# Side-chain swaps in a minibinder against a YbaK domain

The surface this binder covers is a patchwork of loops, strand segments and helix ends, with several lysines set around hydrophobic side chains. It belongs to a YbaK/aminoacyl-tRNA synthetase-associated domain-containing protein from a Candidatus Bathyarchaeota archaeon. Every structure here is a model, and every effect on binding is predicted from those models rather than measured.

Target sequence: MNGLDKVEKFIKDYNVEGEFLRLDRYTKSSNDASKAVGIPKNHIVKTIIVIGSDNKPYAILLPGDKKINYDKLKKILKVRDVKLASFEVVKNTTGLEPGEVSPFTEEIKGLTCILDSSVTGKDIIVVGGGSHYTLIRTKTSEIIRTLKPIIAEISK

Starting binder, a helical 91-residue chain: NEDEVSEEELKVFEEDLAKVLKYLGIDAYAMGIDPLDVELTEEQKKELSEETVEALENLKKALKKYKETGDSSELKKAYFKFLEAFMEELV

A model of the two together, with the target as the first chain:
């Protein structure tokens, strides 16, 4: 099952309210996504896979114009250290490649998910759609409803 | 030694470098080129943040230094800084 199929199945299974945005060019960065759909980068919500010192993967969701605050994140996760996942670990954890990861998959739902609190102040957001040519315009409330993330301040 | 790099770790570092080059449209292995010898055009550099370009160059330097001298003292740090810069700018 490819990445787009995984996302489409999840959207159907959980009745996710959202719109697929199909692009005419390869899109992989938050900056590319912002340009392609004409929205501010801070309304792009990226999904980053990290590995804690407990050897567990976590999904971190935060605005495209922000970076992870690792000191805050490791305190929230109650781990001594947090590192970014390699390409292989992202693929093995999500079934997707870096730059196409969507929060709307069973693989992400099965992880402990952290949503940066700054996202809760946004109604309409855009996330990865499971391919480099697909994004999803949706609501922050759909992320919260389906993933049930821990909401915390973990960006800088 | 925390600065020591295993063969398995080195493979991951080299593979991730090659994958980032493919992300930029450069399949170094298919072209018969060592990924460490790939130089990005100014147009390719613009597809990445300045931070990520700098981190990529530092990783390449650390890998070359290791292969030439066996000195791995900066290699892990360069890799994780590169991974952090690159992954943070993705969707």
């Amino acid at each position: 099952m490819n990445g787009l199929d995984k996302v489409e199945k999840f959207i159907k299974d959980y009745n996710v309210e959202g719109e697929f945005l199909r692009l005419d060019r390869y899109t992989k960065s938050s900056n590319d996504a912002s340009k392609a759909v004409g929205i501010p980068k801070n309304h792009i919500v990226k999904t980053i896979i990290v590995i804690g010192s407990d050897n567990k993967p976590y999904a971190i969701l935060l605005p495209g114009d922000k970076k992870i605050n690792y000191d805050k994140l490791k305190k929230i996760l109650k781990v001594r250290d947090v590192k970014l996942a390699s390409f292989e670990v992202v693929k093995n954890t999500t079934g997707l490649e870096p730059g196409e990861v969507s929060p709307f998959t069973e693989e992400i739902k099965g992880l402990t998910c952290i949503l940066d609190s700054s996202v809760t102040g946004k109604d309409i957001i855009v996330v990865g759609g499971g391919s480099h040519y697909t994004l999803i315009r949706t609501k922050t409330s759909e992320i919260i409803r389906t993933l049930k993330p821990i909401i915390a301040e973990i960006s800088k | 030694n925390e600065d020591e790099v295993s063969e398995e770790e080195l493979k991951v570092f080299e593979e991730d470098l090659a994958k980032v080059l493919k992300y930029l449209g450069i399949d170094a292995y298919a072209m018969g080129i060592d990924p460490l010898d790939v130089e990005l055009t100014e147009e390719q550099k613009k597809e990445l943040s300045e931070e990520t370009v700098e981190a990529l160059e530092n990783l390449k330097k650390a890998l070359k230094k290791y292969k030439e001298t066996g000195d791995s003292s900066e290699l892990k740090k360069a890799y994780f800084k590169f991974l952090e810069a690159f992954m943070e700018e993705l969707v």

Each trial makes its swaps in the current lead, initially the starting binder, and is compared with it. All swaps are in the binder.

## Trial 1: E84A+E89L

Problem: What happens when two glutamates in helix 4 become nonpolar?

Solution: The pair is computed to be strongly unfavorable. E84 rests against target Y70, whereas the short A84 only grazes target L84. L89 keeps the backbone hydrogen bond with target S30 and adds contact with target S29, but binder E88 loses its bond to the target I68 backbone. Uncovering Y70 may contribute, though neither swap is tested alone.

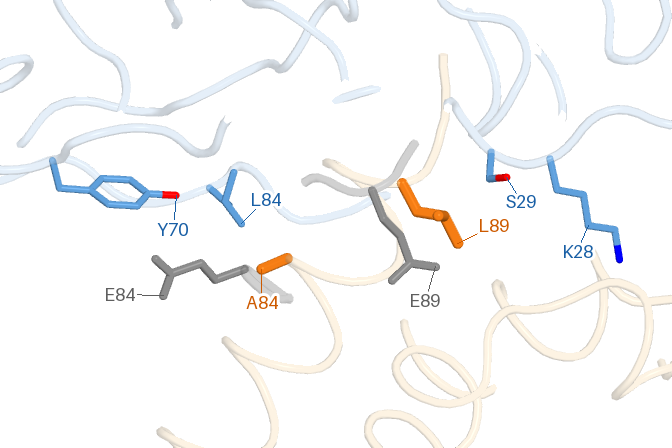
E89L and E84A near target K28, S29, Y70 and L84, with old side chains gray, new ones orange and target residues blue. The close-ups each come from a single predicted structure, whose polar contacts are dashed; only those that persist from model to model count as bonds in the text.

## Trial 2: D16I+L90Y

Problem: How do an isoleucine in helix 1 and a tyrosine in the tail fare?

Solution: This is a much poorer predicted binder. In the lead, D16 hydrogen-bonds to the backbone of target F87, and L90 lies against target P98 and G99. Isoleucine cannot make that side-chain bond, and tyrosine may be too bulky, but the variant cannot be placed reliably, so its contacts are unknown.

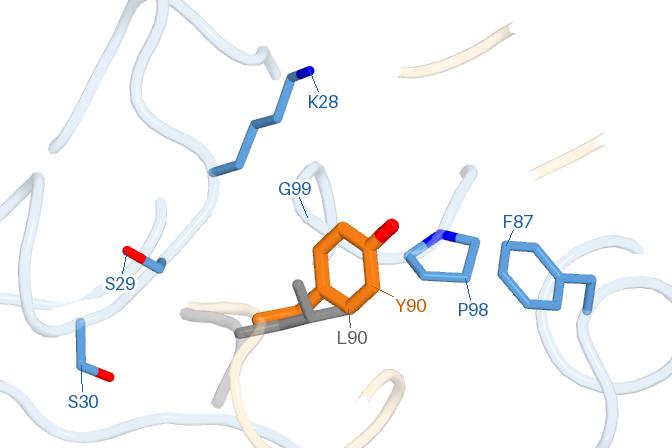
L90Y with target S30, F87, P98 and G99.

## Trial 3: Y79H+V91I

Problem: What follows from a smaller ring in helix 4 and a larger final residue?

Solution: The design is predicted to bind far more weakly. H79 gives up a faint contact with target S86. V91 pairs its backbone with that of target K28 and touches target S29, while I91 merely brushes target S30, K46, L135 and their neighbors. The extra carbon may unseat the tail.

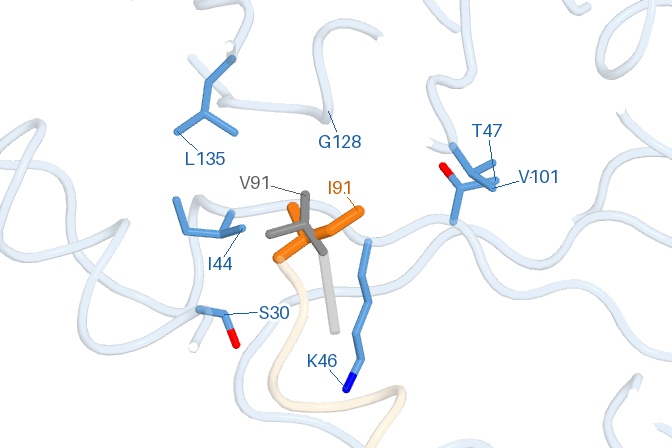
V91I among target S30, K46, T47, G128 and L135.

## Trial 4: F80Y+E89M

Problem: Does helix 4 benefit from an added hydroxyl and one less acid?

Solution: These swaps are computed to be favorable, and both pass into the current lead. Y80 leans on target K83 as F80 does, and M89 preserves the backbone bond with target S30. The unchanged contacts do not explain the gain.

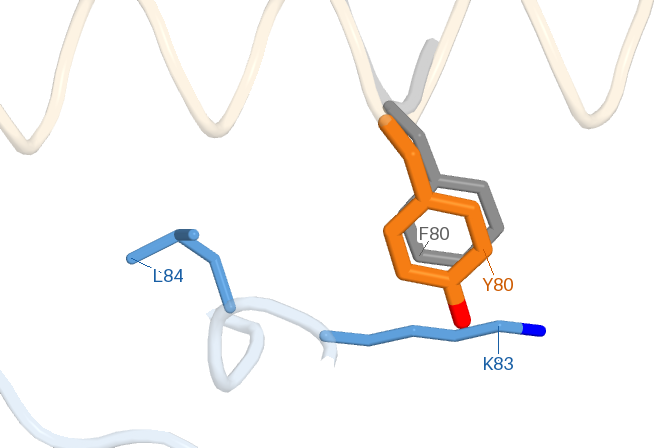
F80Y beside target K83 and L84.

## Trial 5: L83M+E88R

Problem: What does a charge reversal in helix 4 do alongside a longer hydrophobe?

Solution: The result is a poorer predicted binder. M83 trades target L84 for target F87. R88 forfeits the glutamate's salt bridge with target K46 and its bond to the target I68 backbone, and brings positive charge close to target K67. Binder E51 also loses its salt bridge with K67. Repulsion is a plausible cause.

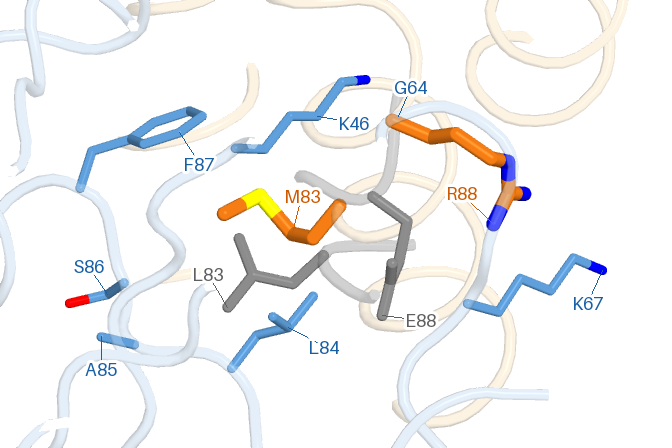
E88R and L83M near target K46, K67, L84 and F87.

## Trial 6: V12M+Y23R

Problem: How does helix 1 respond to two long, flexible side chains?

Solution: Binding is predicted to be weaker. M12 makes fuller contact with target S86, and R23 hydrogen-bonds to the backbone of target P98, but Y23's packing and backbone bond with target K28 disappear. An aromatic face may suit the lysine's hydrocarbon stem better than another cation does.

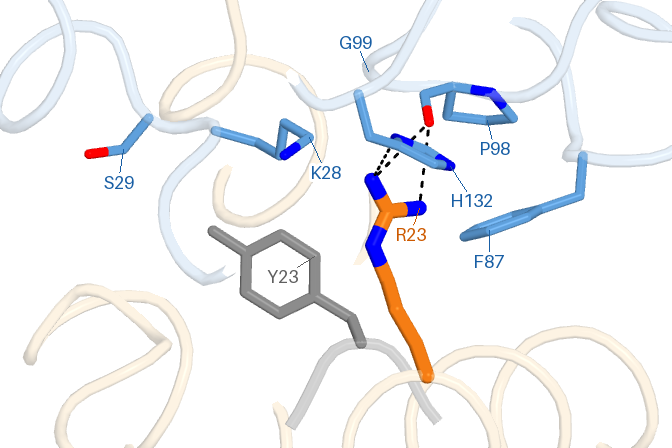
Y23R with target K28, P98 and G99.

## Trial 7: E84D+E88N

Problem: What if two helix 4 glutamates are shortened, and one loses its charge?

Solution: The variant is predicted to bind more tightly and becomes the current lead. D84 keeps its contacts with target Y70 and L84 and adds a hydrogen bond to Y70. N88 still touches target K67 and bonds through its backbone to target K46, but gives up the K46 salt bridge and the bond to target I68. The new Y70 bond may outweigh those losses, and position 88 apparently need not be acidic.

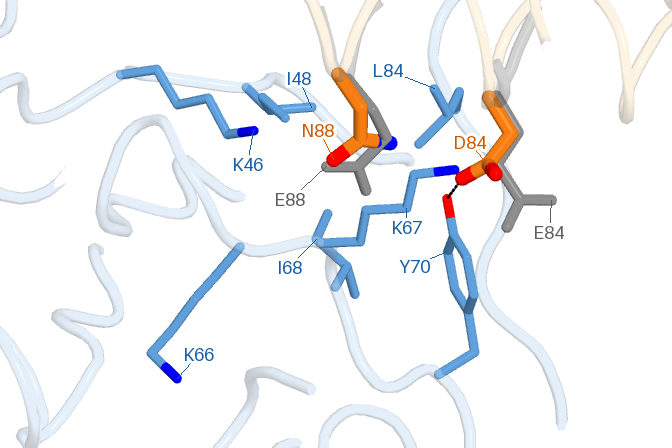
E88N and E84D among target K46, K67, I68, Y70 and L84.

## Trial 8: D16R+Y23W

Problem: What is the effect of enlarging two residues in helix 1?

Solution: The combination is computed to be highly unfavorable. It replaces D16, which bonds to the target F87 backbone, and Y23, which meets target K28. No dependable bound arrangement emerges, so crowding or the loss of the aspartate's bond can only be conjectured.

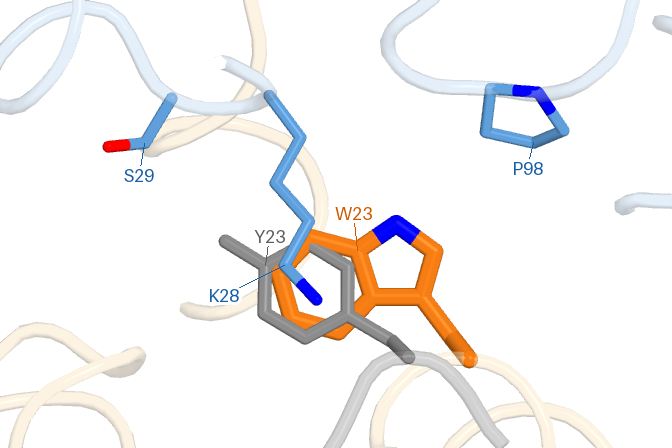
Y23W near target K28, S29 and P98.

## Trial 9: V12T+A28P

Problem: Do a hydroxyl in helix 1 and a proline in the following loop matter?

Solution: Predicted binding is essentially unchanged, and neither swap is kept. T12 skims target S86 just as valine does, and position 28 has no lasting contact with the target in either form.

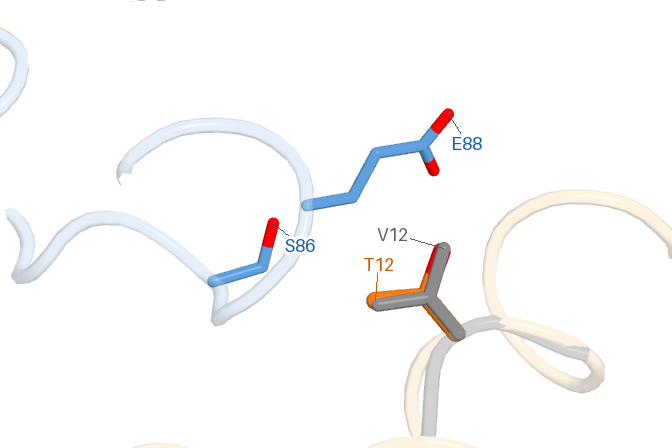
V12T beside target S86 and E88.

## Trial 10: D16L+Y79H

Problem: How does a leucine in helix 1 fare with a histidine in helix 4?

Solution: Together they make a far poorer predicted binder. L16 still touches target F87 but cannot hydrogen-bond to its backbone, and binder V20 loses contact with that residue. H79 again leaves target S86. The missing bond is a likely cost, but Y79H also appears in trial 3 and may share the blame.

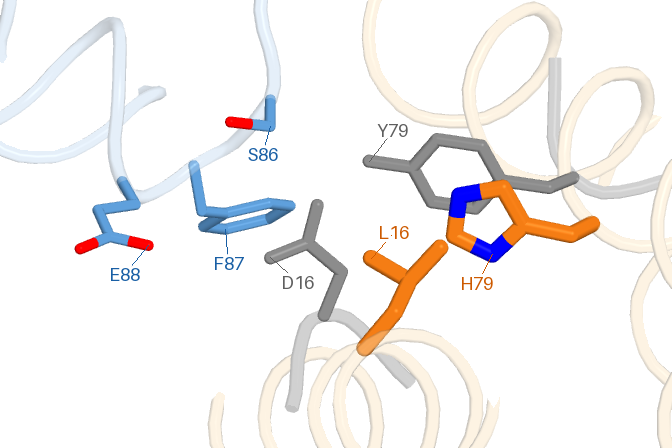
D16L and Y79H around target S86, F87 and E88.

## Trial 11: E51L+L90A

Problem: What comes of removing a charge from helix 3 and trimming the tail's leucine?

Solution: The design is predicted to bind more weakly. L51 cannot form E51's salt bridge with target K67. A90 loses the leucine's contacts with target P98 and G99 and its backbone bond to target S30, and only grazes target K46. Binder D84 also loses its bond to target Y70. Either swap could be responsible.

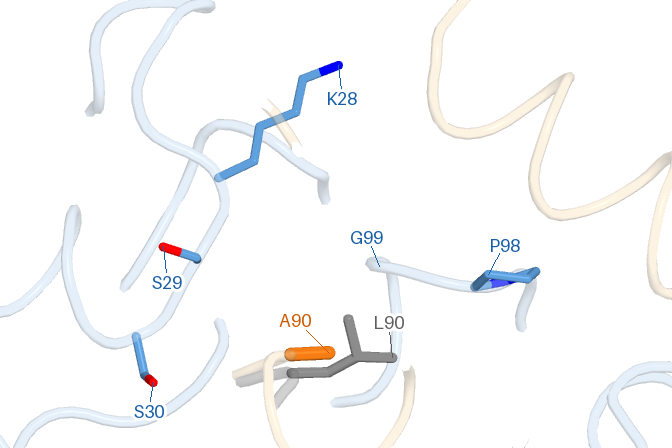
L90A with target S30, P98 and G99.

## Trial 12: S6T+M87Y

Problem: What do an extra methyl near the N-terminus and a ring in helix 4 bring?

Solution: The pair gives a better predicted binder, now the current lead. Y87 retains the methionine's contacts with target L84, F87 and P98, reaches target I48, and hydrogen-bonds to the backbone at target A85 and F87. Tyrosine seems suited to a greasy site edged by backbone groups. Position 6 stays clear of the target, making M87Y the likelier cause, although it is not tested alone.

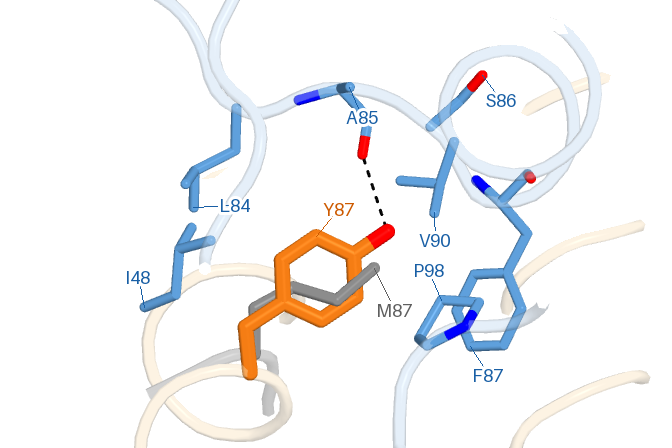
M87Y among target I48, L84, A85, F87 and P98.

## Trial 13: A55G+S73K

Problem: What happens with a glycine in helix 3 and a lysine in the next loop?

Solution: The swaps are computed to be roughly neutral and are not retained. Neither position engages the target consistently before or after, which probably explains the indifference.

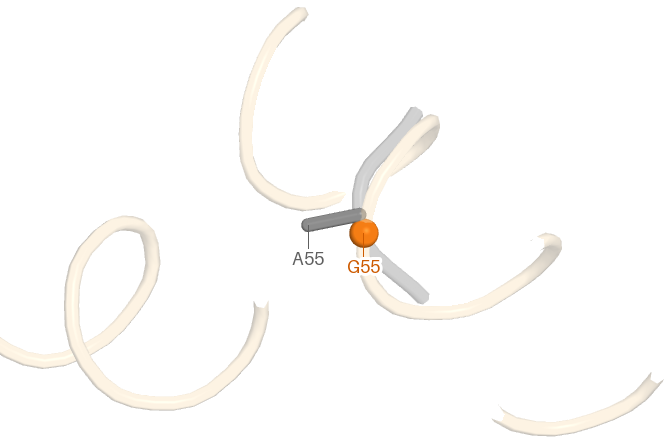
A55G, with no target residue near enough to be drawn.

## Trial 14: V12T+I26V

Problem: How does threonine in helix 1 combine with a smaller hydrophobe in the adjoining loop?

Solution: This is about as good a predicted binder as the current lead, which stays. T12 again only brushes target S86, and neither I26 nor V26 holds a target contact. Binder Y23 picks up target Y26, to no evident benefit.

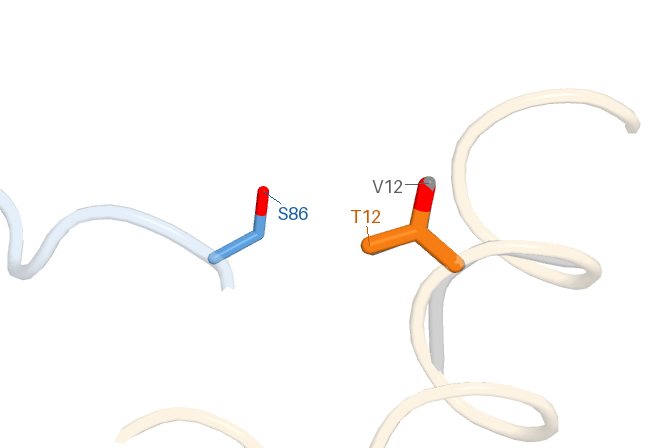
V12T next to target S86.

## Trial 15: D16S+V20D

Problem: What if the aspartate in helix 1 effectively moves along by one turn?

Solution: Predicted binding becomes much weaker. S16 loses both the packing and the hydrogen bond with target F87, and D20 makes only glancing contact where valine sits against that residue. Binder Y23 also parts from target K28. Serine may be too short for the bond, and a carboxylate is probably a poor neighbor for the phenyl ring.

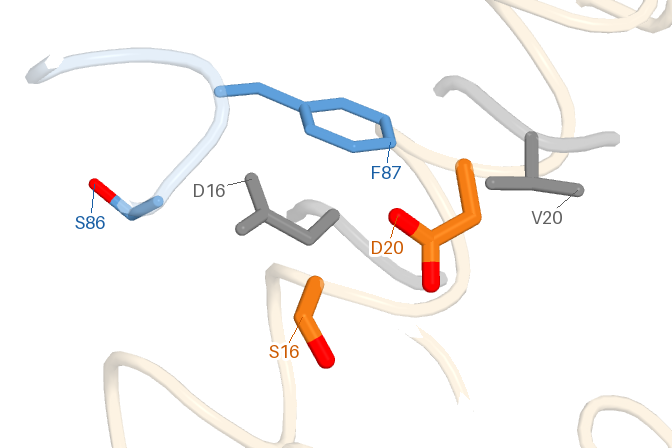
D16S and V20D by target S86 and F87.

## Trial 16: E15F+E74K

Problem: What is the effect of replacing glutamates in helices 1 and 4?

Solution: The change is computed to make little difference, so the lead stands. F15 removes a negative charge near target E88 but finds no contact of its own, and position 74 stays off the interface. That repulsion appears to be minor.

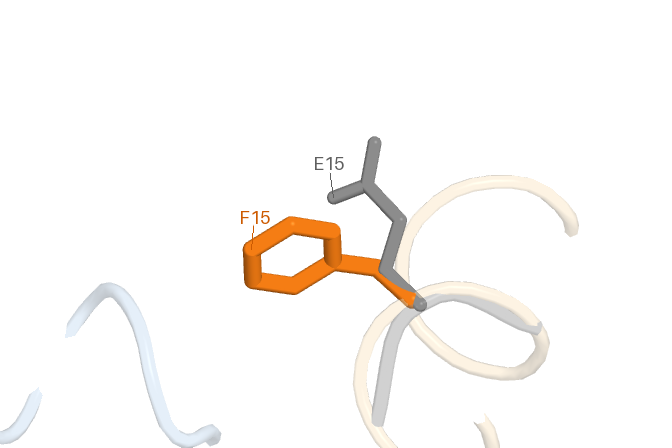
E15F, with no target residue within drawing range.

## Trial 17: Y87L+V91T

Problem: How do a leucine in helix 4 and a polar final residue fare?

Solution: The variant is a far poorer predicted binder. L87 keeps target L84 and F87 but loses target I48, P98 and the tyrosine's hydrogen bonds. T91 still touches target L135 but lacks valine's backbone pairing with target K28. Both sites lose polar anchoring, so the cost cannot be assigned to just one.

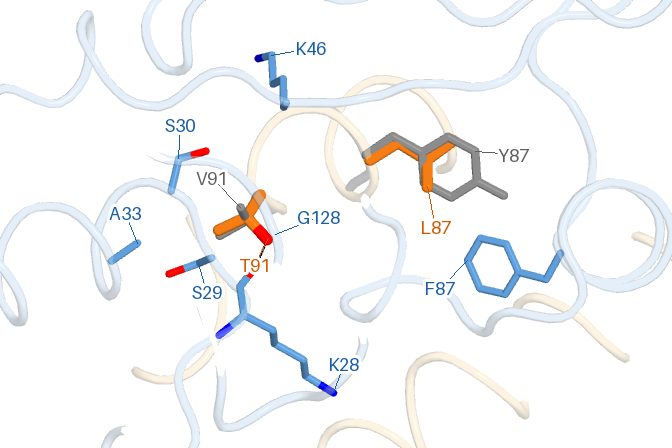
V91T and Y87L near target K28, S30, K46 and F87.

## What the target asks of a binder

The best design overall comes from trial 12. It carries S6T+F80Y+E84D+M87Y+E88N+E89M and is predicted to bind far more tightly than the start, with a confidently modeled interface.

Final sequence: NEDEVTEEELKVFEEDLAKVLKYLGIDAYAMGIDPLDVELTEEQKKELSEETVEALENLKKALKKYKETGDSSELKKAYYKFLDAFYNMLV

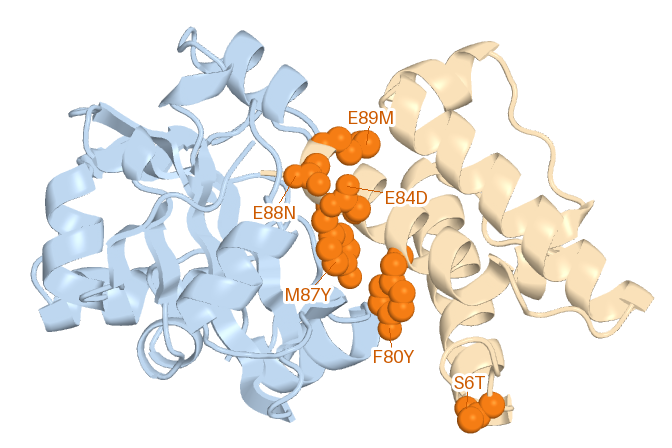
The whole final complex, with the target pale blue, the binder pale orange and side chains that differ from the start as orange spheres.

Because the swaps come in pairs, preferences at single positions are inferences. The predictions favor surrounding target F87 with binder K19, V20, L83, F86 and Y87, while binder D16 bonds to its backbone. Binder position 87 does best with tyrosine, which combines hydrophobic packing with hydrogen bonding.

Near the target's lysines, the models favor short polar residues and acids. In the final complex, binder D84 bonds to target Y70 and joins binder E51 in salt-bridging target K67, while binder N88 hydrogen-bonds to target K46. Binder Y23 and Y80 lie against target K28 and K83, respectively.

At the binder's C-terminus, the favored M89, L90 and V91 make backbone bonds with target S30 and K28, with L90 covering target P98 and G99 and V91 touching target L135. Binder positions 15, 26, 28, 55, 73 and 74 tolerate the swaps tried, as does 12 with threonine.

The predictions argue against replacing binder D16, Y23, Y79, L90 or V91 with the residues tried, against alanine at 84 or leucine at 87, and against putting an acid beside target F87's ring or an arginine among the target's lysines.